# Mutating a nanobody against flagellar protein FliT

The target was flagellar protein FliT from a Rhodospirillales bacterium.

Target sequence: MLTDLYAQLTRLHGDLQKLVAAPCRDDDAAQLFARIAAIERKIVTFPPETIDDAIIKLQMLRMEAGGDLPDWQRQMLGQVVSVLKREAGSRQPAAT

Starting nanobody (numbered sequentially, not by an antibody scheme): EVQLVESGGGLVQAGGSLRLSCVASGIDIGMNDLAWYRQPPGNERDWVATIYRRLTAYADSVKGRFTVSRDNAKNTLYLQMNSLEPEDTATYYCWDNFNGIWGQGTLVTVSS

Predicted complex (target, then binder):
């Protein structure tokens, strides 16, 4: 289930932001990165079976690369996501 | 095959700077959780820094002195090391946490 994995990844990113904003143990930071990598491996490895799965993969790319992509690449990715959402008929917001 | 190759190590005086590079082949590093570790002589590998997309994190011992970055066009991970101290002497390894792949290492020696 890619939707659940993406929600977990989003939560772990939030946990990472909190952890690095304050003094933390090096082991805690390293373990959190290992958990993130495990979730990412699952999301990357499992092929999308539905349009919703494809949207999740694209939303992961958009979220993770937001400020790192040139504006034109972000725009193109957003256009593709918008079309896929129309084809799926989905009105559900992405898990954050 | 996936390969990580470190370079840029050498001998430097205390207070000096070095920039390490880790060139990846067989993968696109832009999505991966990549890290620097170091192994001081006679000790275990210690975590140094991680870059994951837009996020960076550092071990307490190197915060403010080391900067990790990447250049996706060159598929390369960097570690800028400033204000080097003798305690920074180690073999530095690039680590791809997603694939579980280590580089061969590059030796950094900081003399007093």
């Amino acid at each position: 289930m890619l939707t659940d994995l993406y929600a977990q990844l989003t939560r772990l990113h939030g946990d990472l932001q909190k952890l690095v904003a304050a003094p933390c143990r090096d082991d805690d930071a390293a373990q959190l990165f290992a958990r993130i990598a495990a979730i990412e491996r699952k999301i990357v490895t499992f092929p999308p079976e539905t349009i919703d799965d494809a949207i999740i993969k694209l939303q992961m790319l958009r979220m993770e690369a937001g400020g790192d992509l040139p504006d034109w690449q972000r725009q193109m990715l957003g256009q593709v996501v918008s079309v896929l959402k129309r084809e799926a008929g989905s009105r559900q917001p992405a898990a954050t | 095959e996936v390969q990580l190759v470190e370079s840029g190590g050498g001998l430097v005086q205390a207070g000096g700077s070095l920039r390490l590079s880790c060139v990846a082949s067989g993968i696109d590093i832009g999505m991966n959780d990549l890290a620097w570790y170091r192994q001081p002589p006679g000790n275990e590998r210690d975590w140094v820094a991680t870059i994951y997309r837009r996020l960076t994190a550092y071990a307490d011992s190197v915060k403010g002195r080391f900067t990790v970055s990447r250049d996706n066009a060159k598929n390369t991970l960097y570690l800028q090391m400033n204000s080097l101290e003798p305690e920074d002497t180690a073999t530095y390894y690039c680590w791809d946490n997603f694939n579980g792949i280590w580089g061969q290492g590059t030796l950094v020696t900081v003399s007093s």

However plausible, the structures and binding effects described here were computed, not measured.

## 1. L55R and F98W

The nanobody's Leu55, in CDR2, rested against FliT's Leu16, while Phe98, in CDR3, covered FliT's Glu40, Arg41 and Val44. Together, L55R and F98W produced weaker predicted binding, so the starting design stood. No reliable pose emerged to show whether charge or bulk was responsible.

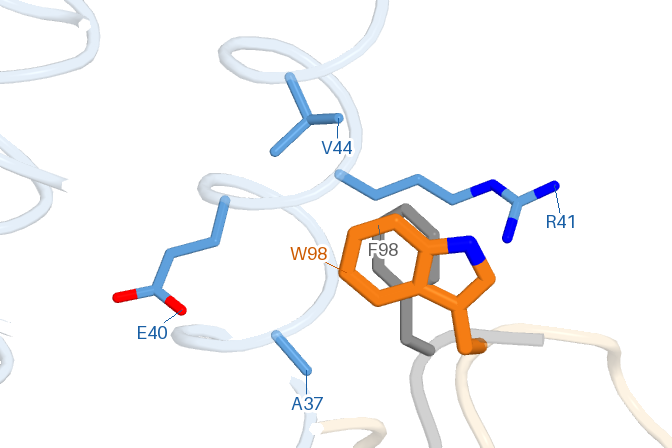
F98W beside FliT's Glu40, Arg41 and Val44, with the old side chain gray, the new orange and target residues blue. Throughout, dashed lines are the polar contacts of just the one model drawn; only those that persist from model to model count as bonds in the text.

## 2. D33E, R53G and Y58L

Asp33 in CDR1 touched FliT's Phe33. In CDR2, Arg53 formed salt bridges with FliT's Glu40 and Glu64, and Tyr58 grazed its Asp26. The predicted interaction suffered with D33E, R53G and Y58L, which were dropped. Their contacts were uncertain, but glycine may have left a gap beside the glutamates.

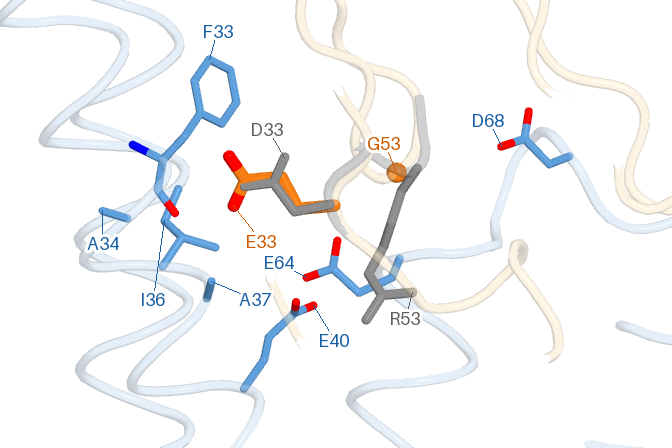
R53G and D33E, overlaid on the earlier pose, near FliT's Phe33, Glu40 and Glu64.

## 3. Y52S and L55R

Y52S shortened CDR2's Tyr52, which hydrogen-bonded to FliT's His13 and Glu40 and lay against its Phe33 and Ile36. L55R replaced the leucine touching FliT's Leu16. The starting design remained the better predicted binder. The variant could not be placed reliably, though serine was probably too short to reach tyrosine's partners.

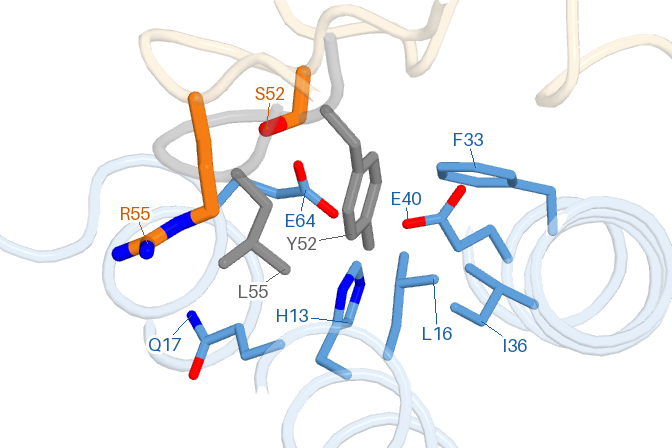
Y52S and L55R near FliT's His13, Leu16 and Glu40.

## 4. Y52K, L55Y and F98L

These mutations replaced the tyrosine beside FliT's His13, the leucine on its Leu16 and the phenylalanine over its Val44. The computed verdict was impaired binding, and none was kept. Losing the rings at nanobody positions 52 and 98 may have cost packing, but no dependable pose confirmed this.

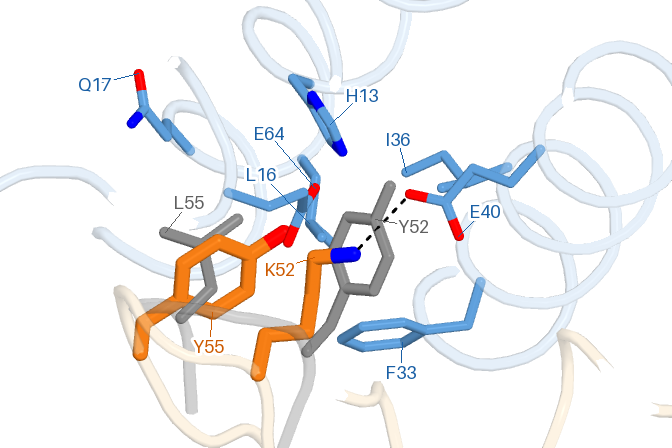
Y52K and L55Y near FliT's His13, Leu16 and Phe33.

## 5. M31N and G100Q

Neither Met31 in CDR1 nor Gly100 in CDR3 had steady contact with FliT. M31N and G100Q boosted predicted binding, giving a new best design so far.

Asn31 hydrogen-bonded to the backbone of FliT's Glu64, and Gln100 leaned on FliT's Arg41. The nanobody's Arg54 and Leu55 also reached the target's Gly66 and Val20, respectively, while its Phe98 left the target's Glu40. Amide side chains plausibly suited these polar surroundings, though neither mutation could be credited alone.

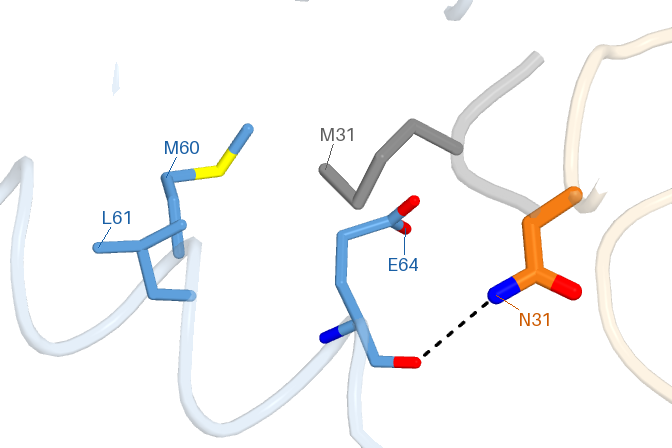
M31N beside FliT's Met60, Leu61 and Glu64.

## 6. D33W, Y52R and L55V

The nanobody's Asp33 now only brushed FliT, its Tyr52 still bridged the target's His13 and Glu40, and its Leu55 met the target's Leu16, Val20 and Phe33. Modelled together, D33W, Y52R and L55V appeared to impair binding severely and were discarded. The new contacts were unresolved, but arginine may have fitted tyrosine's partly hydrophobic site poorly.

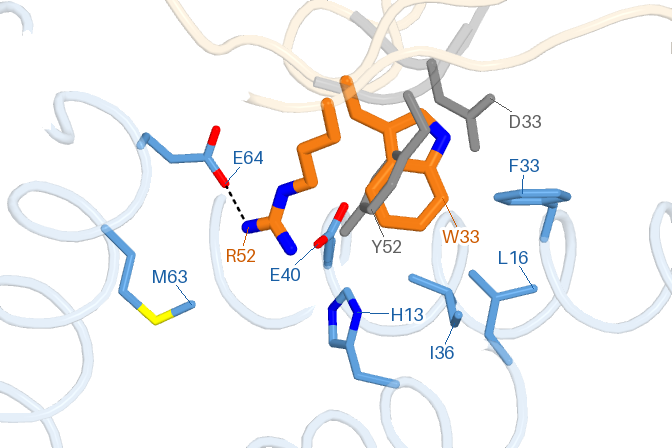
Y52R and D33W near FliT's His13, Phe33 and Glu40.

## 7. N31T and F98V

N31T replaced the asparagine bonded to FliT's Glu64 backbone, and F98V the ring on its Arg41 and Val44. The pair produced much weaker predicted binding and was set aside. No trustworthy pose resulted, although both short, branched replacements may have lacked reach.

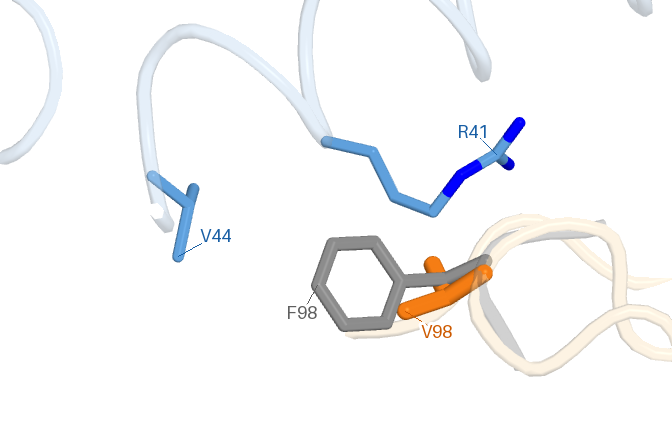
F98V, overlaid on the earlier pose, beside FliT's Arg41 and Val44.

## 8. N31D, L55F and A59L

The nanobody's Asn31 bonded to FliT's backbone, its Leu55 occupied the hydrophobic patch around FliT's Leu16, and CDR2's Ala59 touched FliT's Asp26. The predicted interaction suffered greatly with N31D, L55F and A59L, and none was retained. With the geometry unsettled, possible causes included crowding and the inability of charged aspartate to donate a side-chain hydrogen bond.

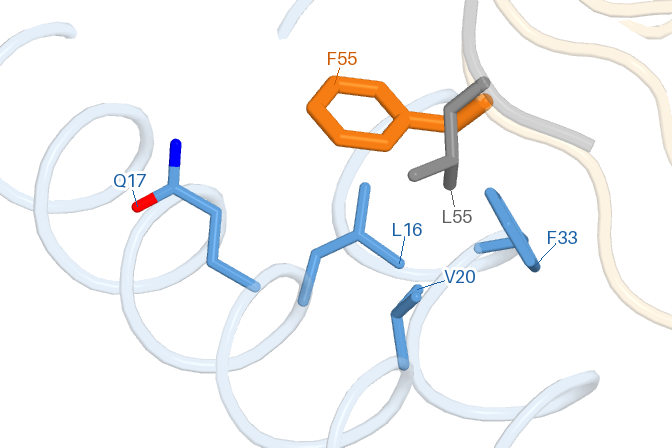
L55F among FliT's Leu16, Val20 and Phe33.

## 9. L55T and N97D

L55T altered the leucine on that same patch. N97D changed CDR3's Asn97, which touched FliT's Ala37 and made a backbone hydrogen bond to its Arg41. This variant outperformed the best design so far in predicted binding and replaced it.

Asp97 kept those contacts and added a salt bridge to FliT's Arg41, whereas Thr55 retained only the target's Leu16. Contacts elsewhere with FliT's Asp26, Phe33 and Gly66 also thinned. The charge pairing may have outweighed the lost packing, but neither mutation was tested separately.

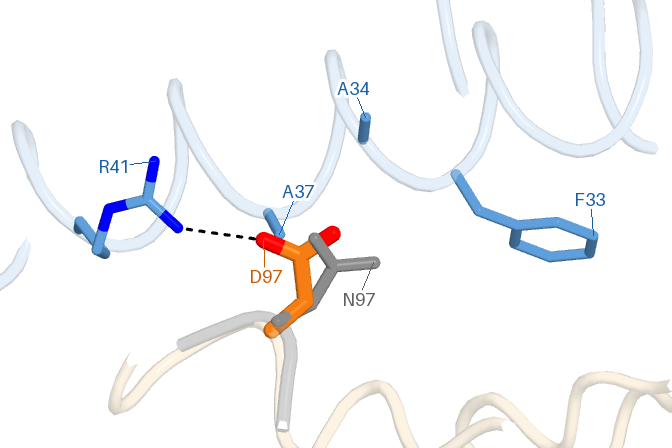
N97D beside FliT's Ala37 and Arg41.

## 10. D28T and R53Y

CDR1's Asp28 had no lasting target contact, while CDR2's Arg53 paired with FliT's Glu40 and Glu64 and touched its Met63. For D28T with R53Y, the computed verdict was severely impaired binding, and both were dropped. No clear pose emerged; removing a positive charge near the glutamates may have been costly in this background.

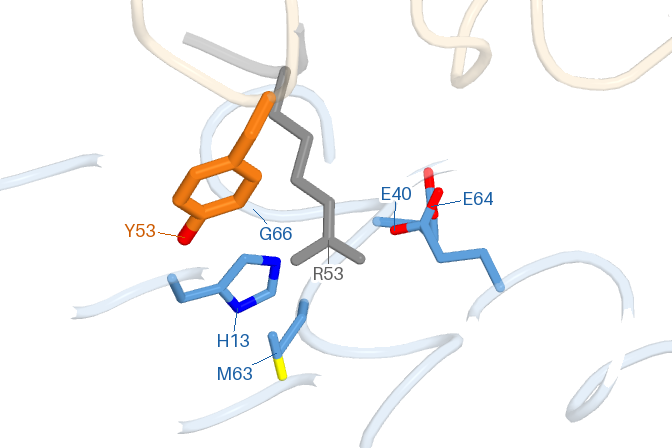
R53Y, overlaid on the earlier pose, near FliT's Glu40 and Glu64.

## 11. R53Y and N99Y

R53Y again removed the salt-bridging arginine, now alongside N99Y at a CDR3 position without a steady partner. The mutations sharply reduced predicted binding and were not kept. Contacts could not be assigned, but suspicion fell on the shared R53Y.

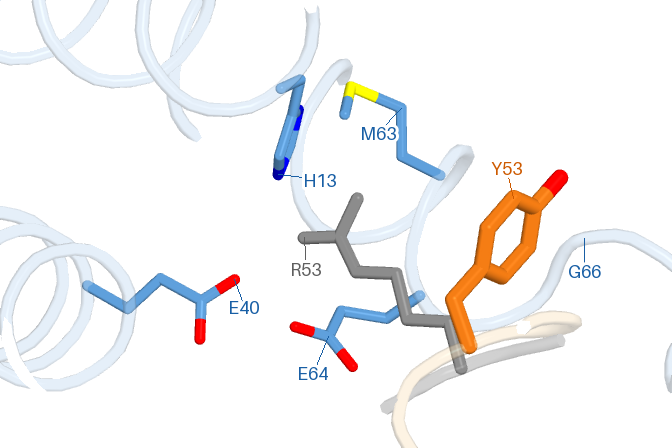
R53Y, superimposed on the earlier pose, beside FliT's Glu40, Met63 and Glu64.

## 12. R53Y and R54S

Here the same salt bridges were given up together with CDR2's Arg54, which skimmed FliT's Gly67. As modelled, R53Y and R54S appeared to impair binding greatly, leaving the best design so far unchanged. The pose was uncertain, but the nanobody's face may have become too negative for this acidic region.

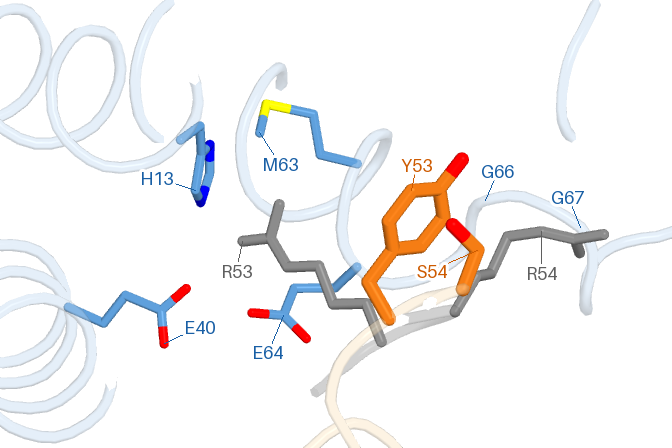
R53Y and R54S, overlaid on the earlier pose, near FliT's Glu40, Glu64 and Gly67.

## 13. Y52F and A59N

Y52F removed the hydroxyl from the tyrosine bonded to FliT's His13 and Glu40, and A59N enlarged an alanine just touching its Asp26. They produced far weaker predicted binding and were discarded. Lost hydrogen bonds were a likely cause, though without a reliable pose A59N could not be excluded.

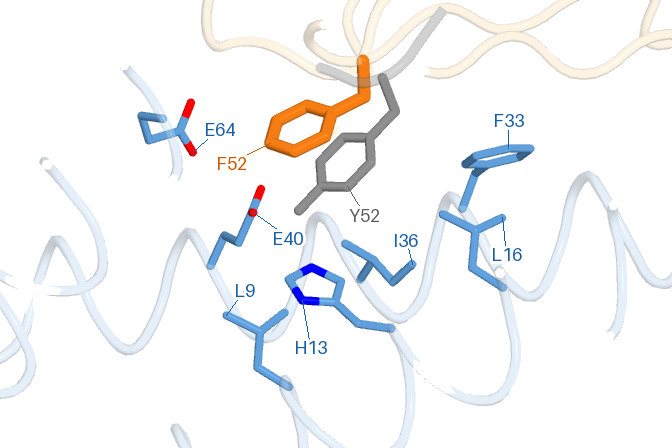
Y52F, overlaid on the earlier pose, among FliT's His13, Phe33 and Glu40.

## 14. D33S, R53Y and R54S

The nanobody's Asp33 lay against FliT's Ala37, its Arg53 paired with the target's glutamates, and its Arg54 skimmed the target's Gly67. The predicted interaction benefited greatly from D33S, R53Y and R54S, and all were carried forward.

Tyr53 lay across FliT's Glu64 and Ala65, while Ser33 and Ser54 grazed its Phe33 and Asp68, respectively. The nanobody's Tyr52 gained a hydrogen bond to FliT's Glu64, and its Phe98 recovered contact with FliT's Glu40 and a backbone bond to FliT's Arg41. In exchange, the nanobody's Asn31 lost its hydrogen bond, and its Asp97 lost the salt bridge and its contact with FliT's Ala37.

Only D33S distinguished this variant from variant 12, so it was decisive in that background. Once the arginines were gone, removing a negative charge plausibly eased repulsion from FliT's acidic surface.

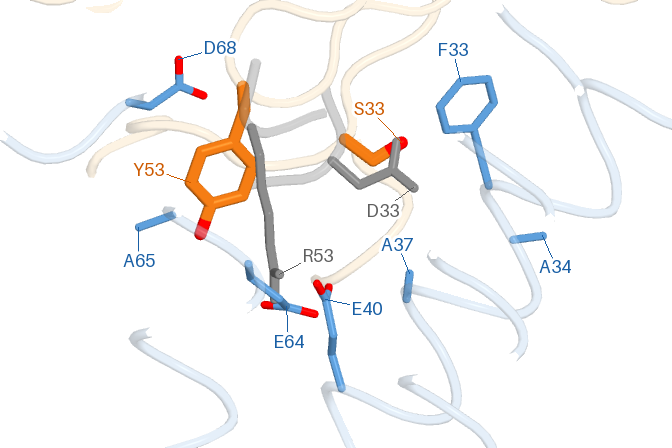
R53Y and D33S near FliT's Phe33, Glu64 and Ala65.

## 15. S33K and T55I

The nanobody's Ser33 lightly touched FliT's Phe33, as its Thr55 did FliT's Leu16 and Val20. Against S33K with T55I, the best design so far remained much the better predicted binder. No convincing pose explained this, though lysine may have been too long for its site.

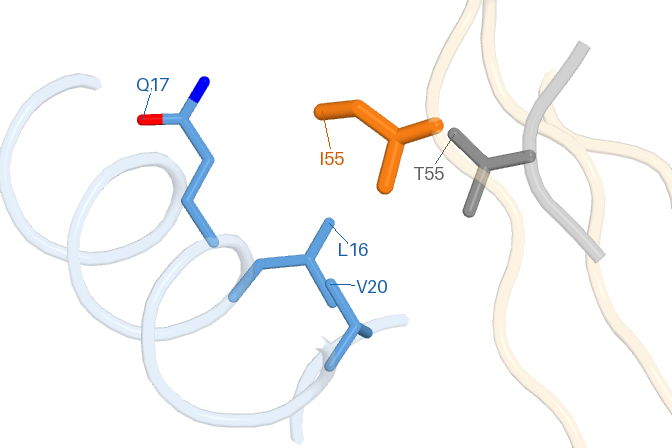
T55I beside FliT's Leu16, Gln17 and Val20.

## 16. S54K and F98Q

S54K replaced a serine brushing FliT's Asp68, and F98Q the ring spanning its Glu40, Arg41 and Val44. The computed verdict was a large loss of binding, and neither was adopted. The contacts were undetermined, but glutamine probably could not reproduce the ring's flat, nonpolar surface.

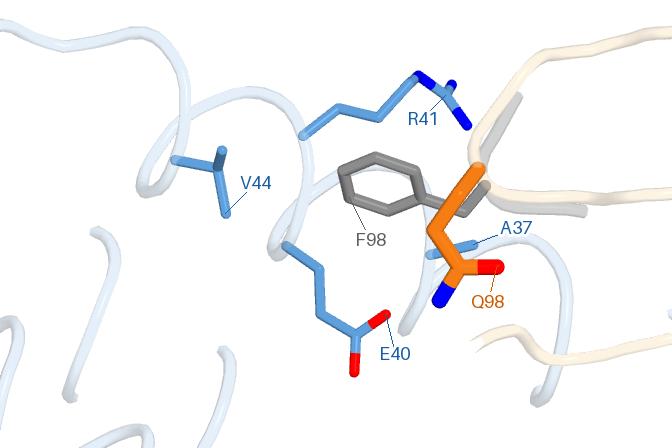
F98Q, overlaid on the earlier pose, near FliT's Glu40, Arg41 and Val44.

## 17. Y52M, Y53W and A59S

In CDR2, Tyr52 bonded to FliT's His13, Glu40 and Glu64, Tyr53 covered its Glu64 and Ala65, and Ala59 grazed its Asp26. Y52M, Y53W and A59S steeply reduced predicted binding and were rejected. No secure pose emerged, but methionine's lack of a hydroxyl offered one explanation.

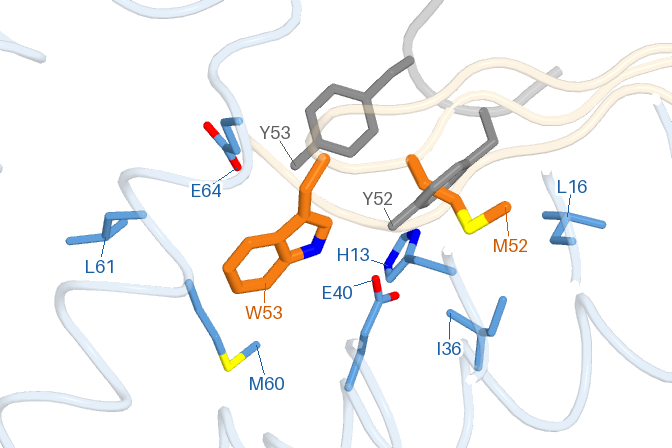
Y52M and Y53W near FliT's His13, Glu40 and Glu64.

## What FliT wants from a binder

Variant 14 was the best overall, carrying M31N, D33S, R53Y, R54S, L55T, N97D and G100Q. Its predicted binding far surpassed the start's, with moderate confidence in the interface.

Final sequence: EVQLVESGGGLVQAGGSLRLSCVASGIDIGNNSLAWYRQPPGNERDWVATIYYSTTAYADSVKGRFTVSRDNAKNTLYLQMNSLEPEDTATYYCWDDFNQIWGQGTLVTVSS

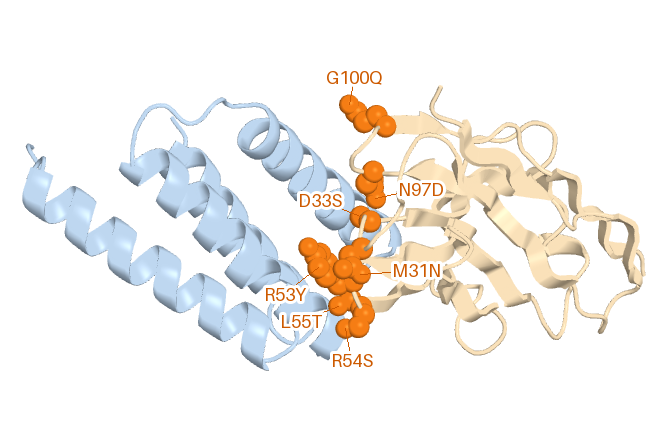
The final complex, with FliT pale blue, the nanobody pale orange and mutated side chains as orange spheres.

The predictions favored tyrosine at nanobody position 52, offering a ring to FliT's Leu16, Phe33 and Ile36 and hydrogen bonds to its His13, Glu40 and Glu64. They also favored aromatic Phe98 with polar Asp97 and Gln100 in CDR3, gathered around FliT's Arg41. The nanobody's Trp47, Thr50 and Ala57 added packing along the target helix bearing Asp26 and Phe33.

At nanobody position 53, tyrosine was favored only alongside serines at 33 and 54, and disfavored whenever Asp33 remained. The predictions also argued against larger residues at 33 and against replacing Tyr52 or Phe98, although those mutations always came with others.